Nanobody design against a DUF167 domain-containing protein

The target was a DUF167 domain-containing protein from Chaetomiaceae, possibly a single domain of it.

Target sequence: MASRAIWYELAAKQAARNTLFLRCDITTGAPTSRQGIIAITEPAIKISVAAPARERRANHAVVKVLAEALNLRESNVQIIRGIKSRVKTFTAQGWWIDEPGEDRCLRRVLEYLEEARLNGGRRR

Starting nanobody, numbered sequentially rather than by an antibody scheme: QVQLQESGGGLVQPGGSLRLSCAASGLTGSIRGMGWFRQAPGKEREFVAMIFGRSGSADYADSVKGRFTISRDNGKNTVYLQMDSLKPEDTAVYYCAAETRGSYSGGYGYGFDSWGQGTQVTVSS

Structure prediction before any mutation:
Amino acid sequence: MASRAIWYELAAKQAARNTLFLRCDITTGAPTSRQGIIAITEPAIKISVAAPARERRANHAVVKVLAEALNLRESNVQIIRGIKSRVKTFTAQGWWIDEPGEDRCLRRVLEYLEEARLNGGRRR
Amino acid sequence: QVQLQESGGGLVQPGGSLRLSCAASGLTGSIRGMGWFRQAPGKEREFVAMIFGRSGSADYADSVKGRFTISRDNGKNTVYLQMDSLKPEDTAVYYCAAETRGSYSGGYGYGFDSWGQGTQVTVSS
Repeated sequence: MASRAIWYELAAKQAARNTLFLRCDITTGAPTSRQGIIAITEPAIKISVAAPARERRANHAVVKVLAEALNLRESNVQIIRGIKSRVKTFTAQGWWIDEPGEDRCLRRVLEYLEEARLNGGRRR
Repeated sequence: QVQLQESGGGLVQPGGSLRLSCAASGLTGSIRGMGWFRQAPGKEREFVAMIFGRSGSADYADSVKGRFTISRDNGKNTVYLQMDSLKPEDTAVYYCAAETRGSYSGGYGYGFDSWGQGTQVTVSS
């Protein structure tokens, strides 16, 4: 798990929560039918969104894609870096991220993202 | 909605084996993962094992690793917990649970949002 698209930080204090980090490479202006996770690569999760290359629209679309893939509320997924950049970093929090075990968390993340990728060419 | 029904509990001597089953019905196409929790008298419910994802990845609590095996059928509507080398501390009510797509109310990071009624496992001589 070297410097990668996906990494995990344990809470430093009891009141803090474990945090999942997702580095994404975003393509905007795609057809709606092709919105979703396109590839999971070592430096970045490649995501295509239908939203135009407008800061708020594109970022929100990516939040929606990630939240749906990870079975989280949109409010649990936040952009923290690259607000105006093609390469963006998001955080995610949730019960299954808070459970002990980084390897367990990362395996689940990869399974969920791959599931979404395989479904991402068709929306139902 | 997903409904879960456990079976296979019972009384067994230390060192023995049991196999629990959990059958899911209802909107089973929304299931992303299934697993087992247990609750001993006077204790909090604790994680035992889960199976998730398309590949059927399995995860276990440290206390059961190497002794318990979770599996599922091809349709992913039934999961099993094979429990070998049972110990008195394994005595508990075992609950089947499922995580479903889109069932995340409250933002709690649901591991599991559907639960069975439980089946008693007693390990005693």

All structures and outcomes below were computed predictions, and no affinity was measured.

Trial 1. The starting design served as the parent sequence for Ser57→Asp + Tyr108→Met. Binder Ser57, in CDR2, had hydrogen-bonded to target Glu111, while Tyr108, in CDR3, had no persistent contact. The modelled interface was essentially unchanged, and the parent sequence was kept. Asp57 lost the hydrogen bond and only grazed target Arg107, and Met108 found no partner. An acid is a poor match for glutamate, but a new salt bridge from binder Asp62 to target Arg104 may have helped offset the loss.

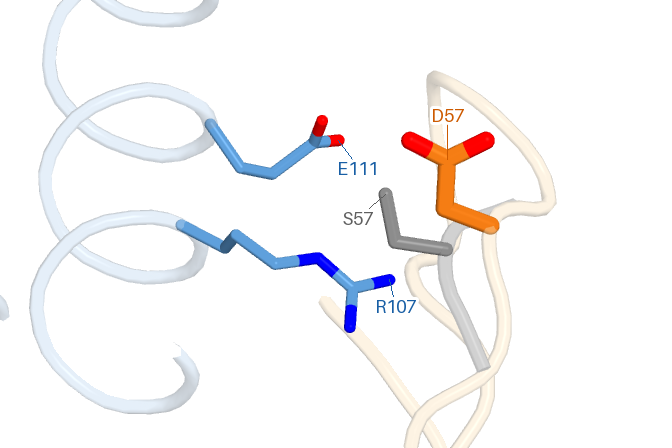
Ser57→Asp beside target Arg107 and Glu111, with the old side chain gray, the new one orange and target residues blue. Only one of the repeated predictions is pictured each time, with dashes for its possible hydrogen bonds; a bond that most other predictions lack is treated as absent in the text.

Trial 2. In Arg32→Lys + Glu99→Gln, binder Arg32 (CDR1) had formed a salt bridge with target Glu115, hydrogen-bonded to the Ala69 backbone and rested against Asn71 and Tyr112. Binder Glu99 (CDR3) had hydrogen-bonded to target Asn71 and Tyr112 and paired with Arg108. The modelled interaction got weaker, and both substitutions were dropped. The variant could not be placed reliably on the target. Lysine offers fewer hydrogen-bonding directions than arginine, and glutamine lacks glutamate's charge, so either could have disrupted this polar network.

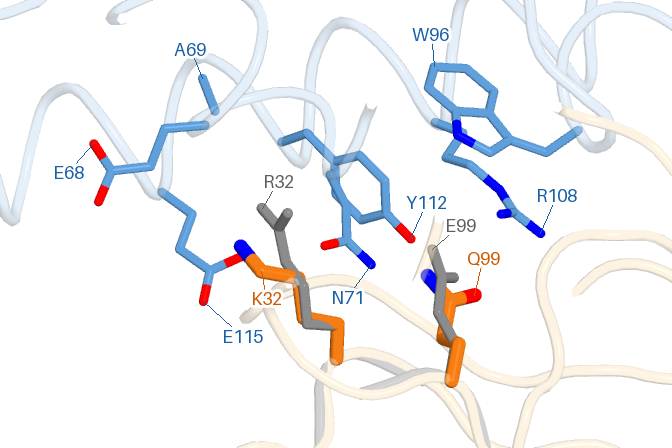
Arg32→Lys + Glu99→Gln, overlaid on the parent's pose near target Ala69, Asn71, Arg108, Tyr112 and Glu115.

Trial 3. Phe52→Ile + Tyr104→Ile replaced two aromatic residues of the binder. Phe52 (CDR2) had lain against target Arg107, Arg108 and Glu111 on a helix, and Tyr104 (CDR3) against the target loop of Asn71, Leu72 and Arg73. The modelled interface deteriorated, so the parent sequence stayed. No dependable binding geometry emerged. Branched isoleucine probably could not cover long target side chains as a flat ring does, although the two positions were not tested separately.

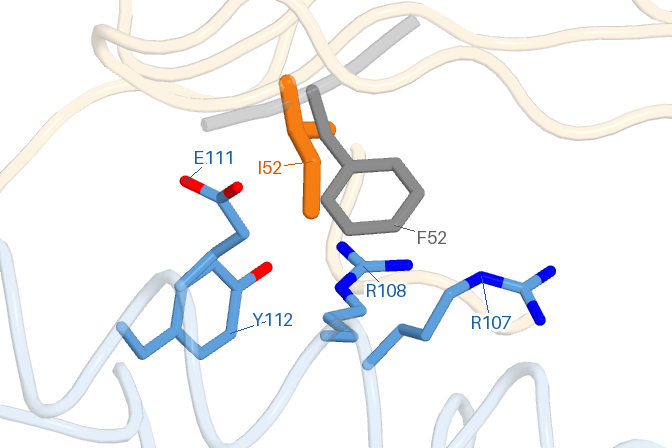
Phe52→Ile near target Arg107, Arg108, Glu111 and Tyr112.

Trial 4. Before Gly33→Met + Met50→Tyr, binder Gly33 (CDR1) had made no lasting contact, and Met50 (CDR2) had just brushed target Arg108. The modelled interface improved, and this variant became the parent sequence. Met33 settled against target Arg108 and Tyr50 against Arg104, although the salt bridge from binder Glu99 to Arg108 disappeared. Arginine has a hydrocarbon stem and a flat charged head, and the larger side chains plausibly helped by covering these surfaces.

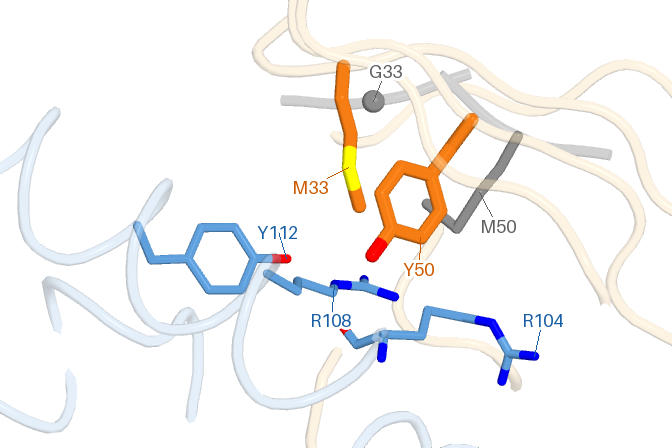
Gly33→Met + Met50→Tyr with target Arg104, Arg108 and Tyr112.

Trial 5. Tyr50→Met reversed the substitution that had put a binder ring against target Arg104. The strength of the modelled interaction hardly moved, and Tyr50 was retained. Met50 made only a glancing contact with Arg104. Because this variant differed from the starting design by Met33 alone, methionine at position 33 seemed to account for most of the gain in trial 4.

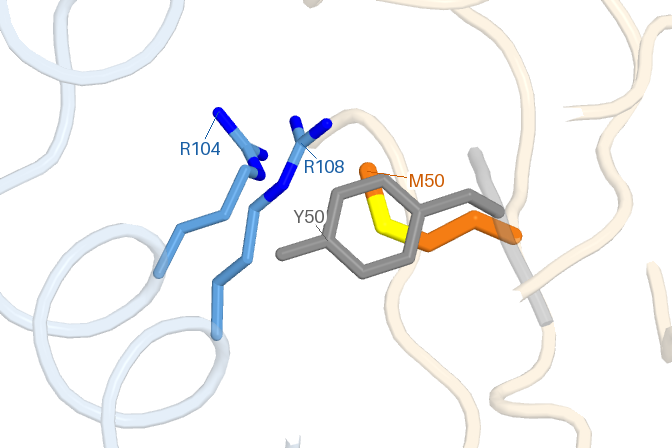
Tyr50→Met next to target Arg104 and Arg108.

Trial 6. Ser103→Leu altered a CDR3 residue that had hydrogen-bonded to target Asn71. The result was a weaker modelled interaction, and serine was kept. Leu103 scarcely reached Asn71, binder Tyr104 lost its contact with target Leu72, and framework Phe47 lost its contact with target Arg104. The salt bridge from binder Glu99 to target Arg108 returned but did not compensate. A bulky side chain with no hydrogen-bonding group probably fitted badly against this polar loop.

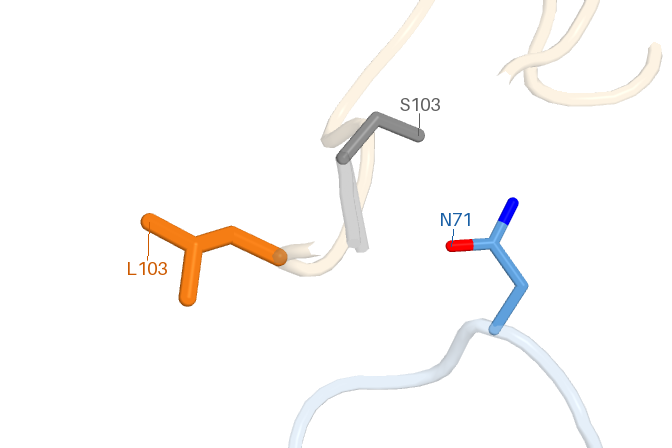
Ser103→Leu beside target Asn71.

Trial 7. Tyr110→Trp + Phe112→Tyr changed two CDR3 rings, of which Tyr110 had leaned on target Trp95 and Phe112 had skimmed target Arg108. The modelled interface neither improved nor deteriorated appreciably, and the pair was not carried forward. Binder Trp110 lay only loosely near target Trp96, Glu99 and Arg108, and binder Tyr112 remained marginal. Elsewhere, binder Arg54 gained a salt bridge to target Glu111. The larger rings apparently found no snug site to fill.

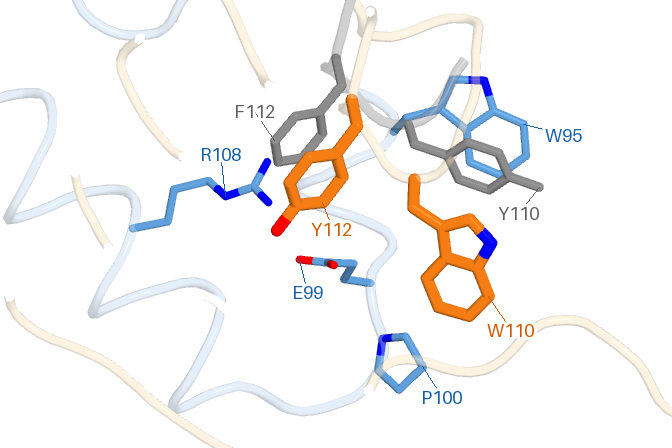
Tyr110→Trp + Phe112→Tyr among target Trp95, Glu99, Pro100 and Arg108.

Trial 8. Met33→Trp enlarged the CDR1 side chain that had rested on target Arg108. With it the modelled interface deteriorated, and Met33 stayed. The prediction gave no trustworthy placement of the binder. Taken with the glycine and methionine results, this suggested a space that accepted a slim, flexible chain but not a broad, rigid indole.

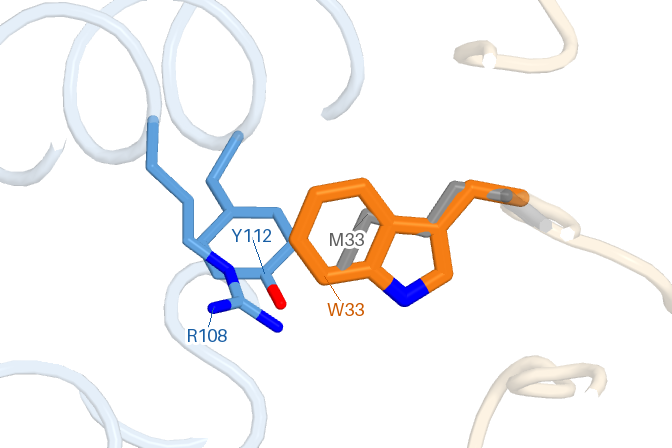
Met33→Trp near target Arg108 and Tyr112.

Trial 9. For Ser57→Tyr + Gly102→Asn, the old binder contacts were a hydrogen bond from Ser57 to target Glu111 and a faint touch between Gly102 (CDR3) and target Asn71. The modelled interaction weakened, and neither substitution was adopted. Tyr57 lay against target Arg107 and Glu111 without the hydrogen bond, and Asn102 had no stable partner. The binder shifted, losing the packing of Met33 against target Arg108 and of Tyr50 and Asp59 against Arg104. The bulky ring may have displaced CDR2, or the loss of glycine may have reshaped CDR3.

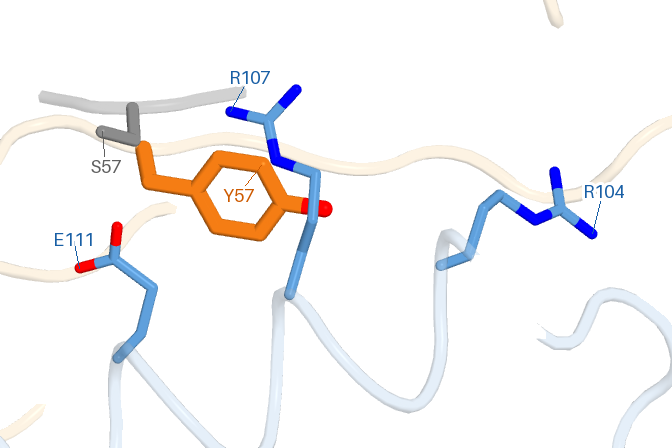
Ser57→Tyr with target Arg104, Arg107 and Glu111.

Trial 10. Asp59→Arg + Gly109→Tyr came next. Binder Asp59 (CDR2) had sat against target Arg104 and formed a salt bridge with Arg107, while Gly109 (CDR3) had no regular contact. The modelled interface deteriorated sharply, leaving the parent sequence in place. The variant had no well-defined position on the target. Repulsion between the new arginine and the target's arginines was a likely cause, though tyrosine in place of glycine could also have distorted CDR3.

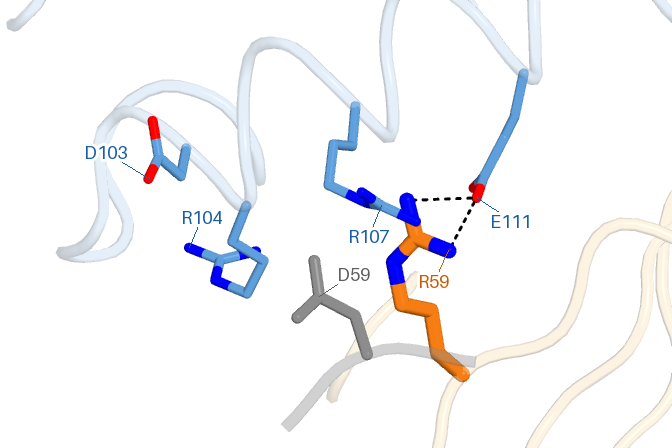
Asp59→Arg near target Asp103, Arg104, Arg107 and Glu111.

Trial 11. Ser57→Asn revisited the binder serine that hydrogen-bonded to target Glu111. The modelled interaction got stronger, and Asn57 entered the parent sequence. Asparagine bonded to the same glutamate, so the contacts alone did not explain the gain. Its longer, neutral amide may have donated the bond with better geometry. That would fit the earlier trials, in which neither aspartate nor tyrosine kept this bond.

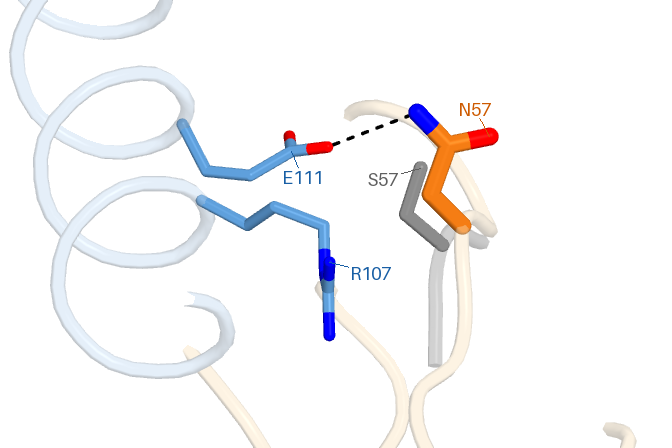
Ser57→Asn beside target Arg107 and Glu111.

Trial 12. Asp59→Glu + Gly106→Glu placed glutamates in CDR2 and CDR3. Binder Asp59 had touched target Arg104 and paired with Arg107, and Gly106 had lain at the fringe of target Trp95. The modelled interface improved, and the variant took over as the parent sequence. Glu59 formed salt bridges with both Arg104 and Arg107, and Glu106 formed one with target Arg73. Neighbouring binder Ser105 gained hydrogen bonds to the target Asn71 backbone and contact with Trp96. Longer reach at 59 and a complementary charge at 106 could both have helped, but their shares were not separated.

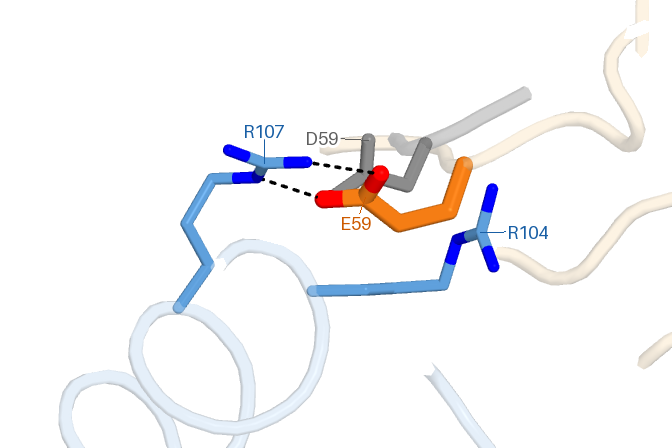
Asp59→Glu with target Arg104 and Arg107.

Trial 13. Tyr50→Met was repeated in the new parent sequence, where binder Tyr50 still lay against target Arg104. This time the modelled interaction became weaker, and tyrosine was kept. Met50 also contacted Arg104, while binder Tyr110 left target Pro100 and engaged Arg104 through packing and a hydrogen bond. These contacts did not clearly explain the loss. The contrast with trial 5 suggested that the ring's value depended on its surroundings, perhaps including Glu59 at the same arginine.

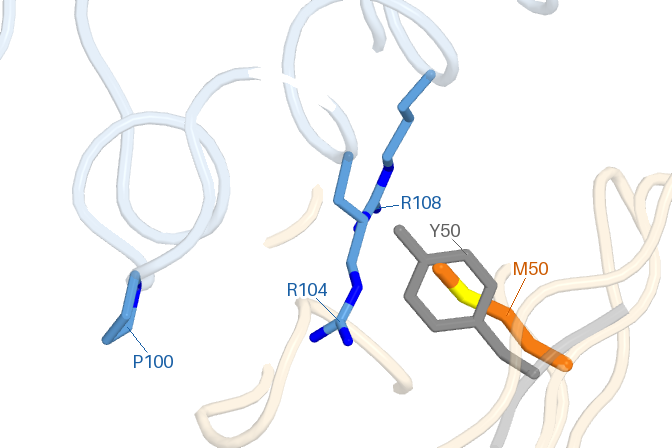
Tyr50→Met near target Pro100, Arg104 and Arg108.

Trial 14. In Arg54→His + Ser105→Tyr, binder Arg54 (CDR2) had made a salt bridge with target Glu111 and stretched along Glu114, Glu115 and Leu118. Binder Ser105 had hydrogen-bonded to target Trp96 and the Asn71 backbone. The modelled interface held roughly level, and the parent sequence stood. His54 hydrogen-bonded to Glu111 and touched Glu115, whereas Tyr105 merely grazed target Trp95. Binder Ser103 and Tyr104 each lost a hydrogen bond to Asn71, and Arg32 gained packing against Glu115. Why these losses cost so little was unclear.

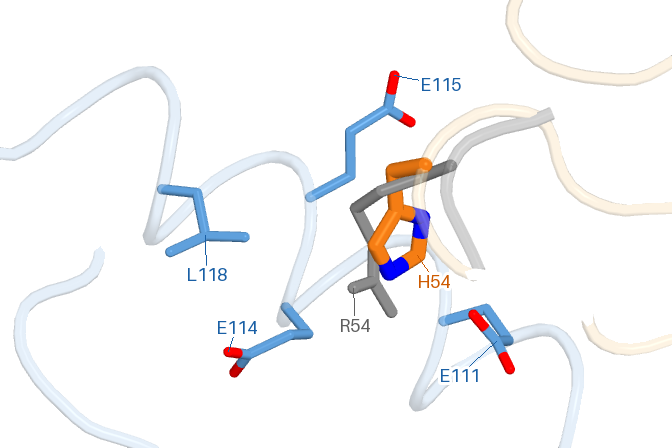
Arg54→His along target Glu111, Glu114, Glu115 and Leu118.

Trial 15. Ser55→Asn + Gly102→Arg altered binder Ser55 (CDR2), which had hydrogen-bonded to target Glu111, and Gly102, whose backbone had bonded to target Asn71. The modelled interaction got much weaker, and both substitutions were discarded. Asn55 kept the bond to Glu111, but Arg102 held no consistent contact. Binder Ser105 came away from target Trp96, and framework Tyr60 lost a backbone hydrogen bond to target Arg104. As in trial 9, CDR3 may have needed glycine's small size or flexibility, though position 102 was never changed alone.

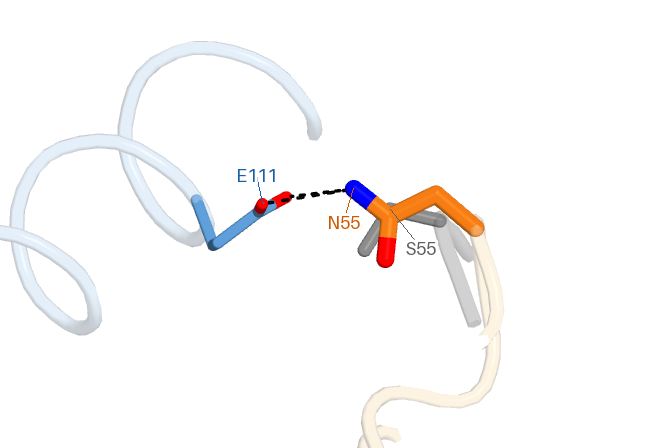
Ser55→Asn beside target Glu111.

The best design was the trial 12 variant, carrying Gly33→Met + Met50→Tyr + Ser57→Asn + Asp59→Glu + Gly106→Glu. Its modelled interaction was much stronger than that of the starting design, and its interface was predicted with moderate confidence.

Final sequence: QVQLQESGGGLVQPGGSLRLSCAASGLTGSIRMMGWFRQAPGKEREFVAYIFGRSGNAEYADSVKGRFTISRDNGKNTVYLQMDSLKPEDTAVYYCAAETRGSYSEGYGYGFDSWGQGTQVTVSS

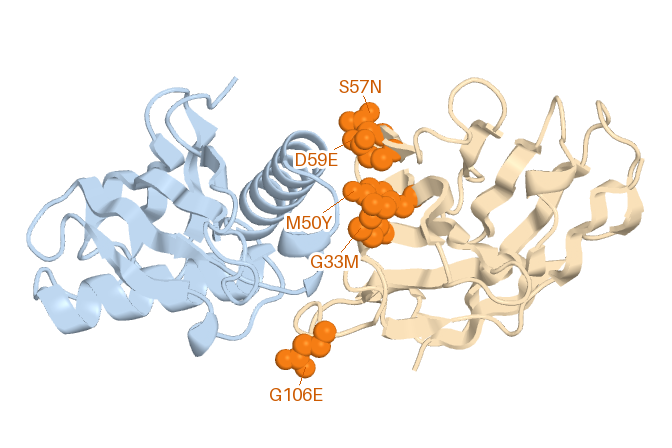
The final complex, with the target pale blue, the binder pale orange and side chains that differ from the start shown as orange spheres.

The predictions favored a binder that matched both charged regions of the target helix running from Arg104 to Leu118. At the basic end, they favored binder Glu59 facing target Arg104 and Arg107, with Tyr50 against Arg104. In the middle, flexible Met33 and aromatic Phe52 of the binder covered target Arg108 and Tyr112. Toward the acidic end, neutral donors at binder 55 and 57, preferably asparagine at 57, met target Glu111, while binder Arg32 and Arg101 paired with Glu115. At the target's Asn71 loop, the favored CDR3 offered hydrogen bonds from Glu99, Ser103 and the backbone around Gly102, a ring at 104, and an acid at 106 for target Arg73.

The predictions argued directly against tryptophan at binder 33, leucine at 103 and, in the final background, methionine at 50. Paired substitutions gave less certain warnings against a positive charge at 59, bulk at 57 or 109, replacing Gly102, removing the rings at 52 and 104, and even conservative changes to Arg32 and Glu99 of the binder.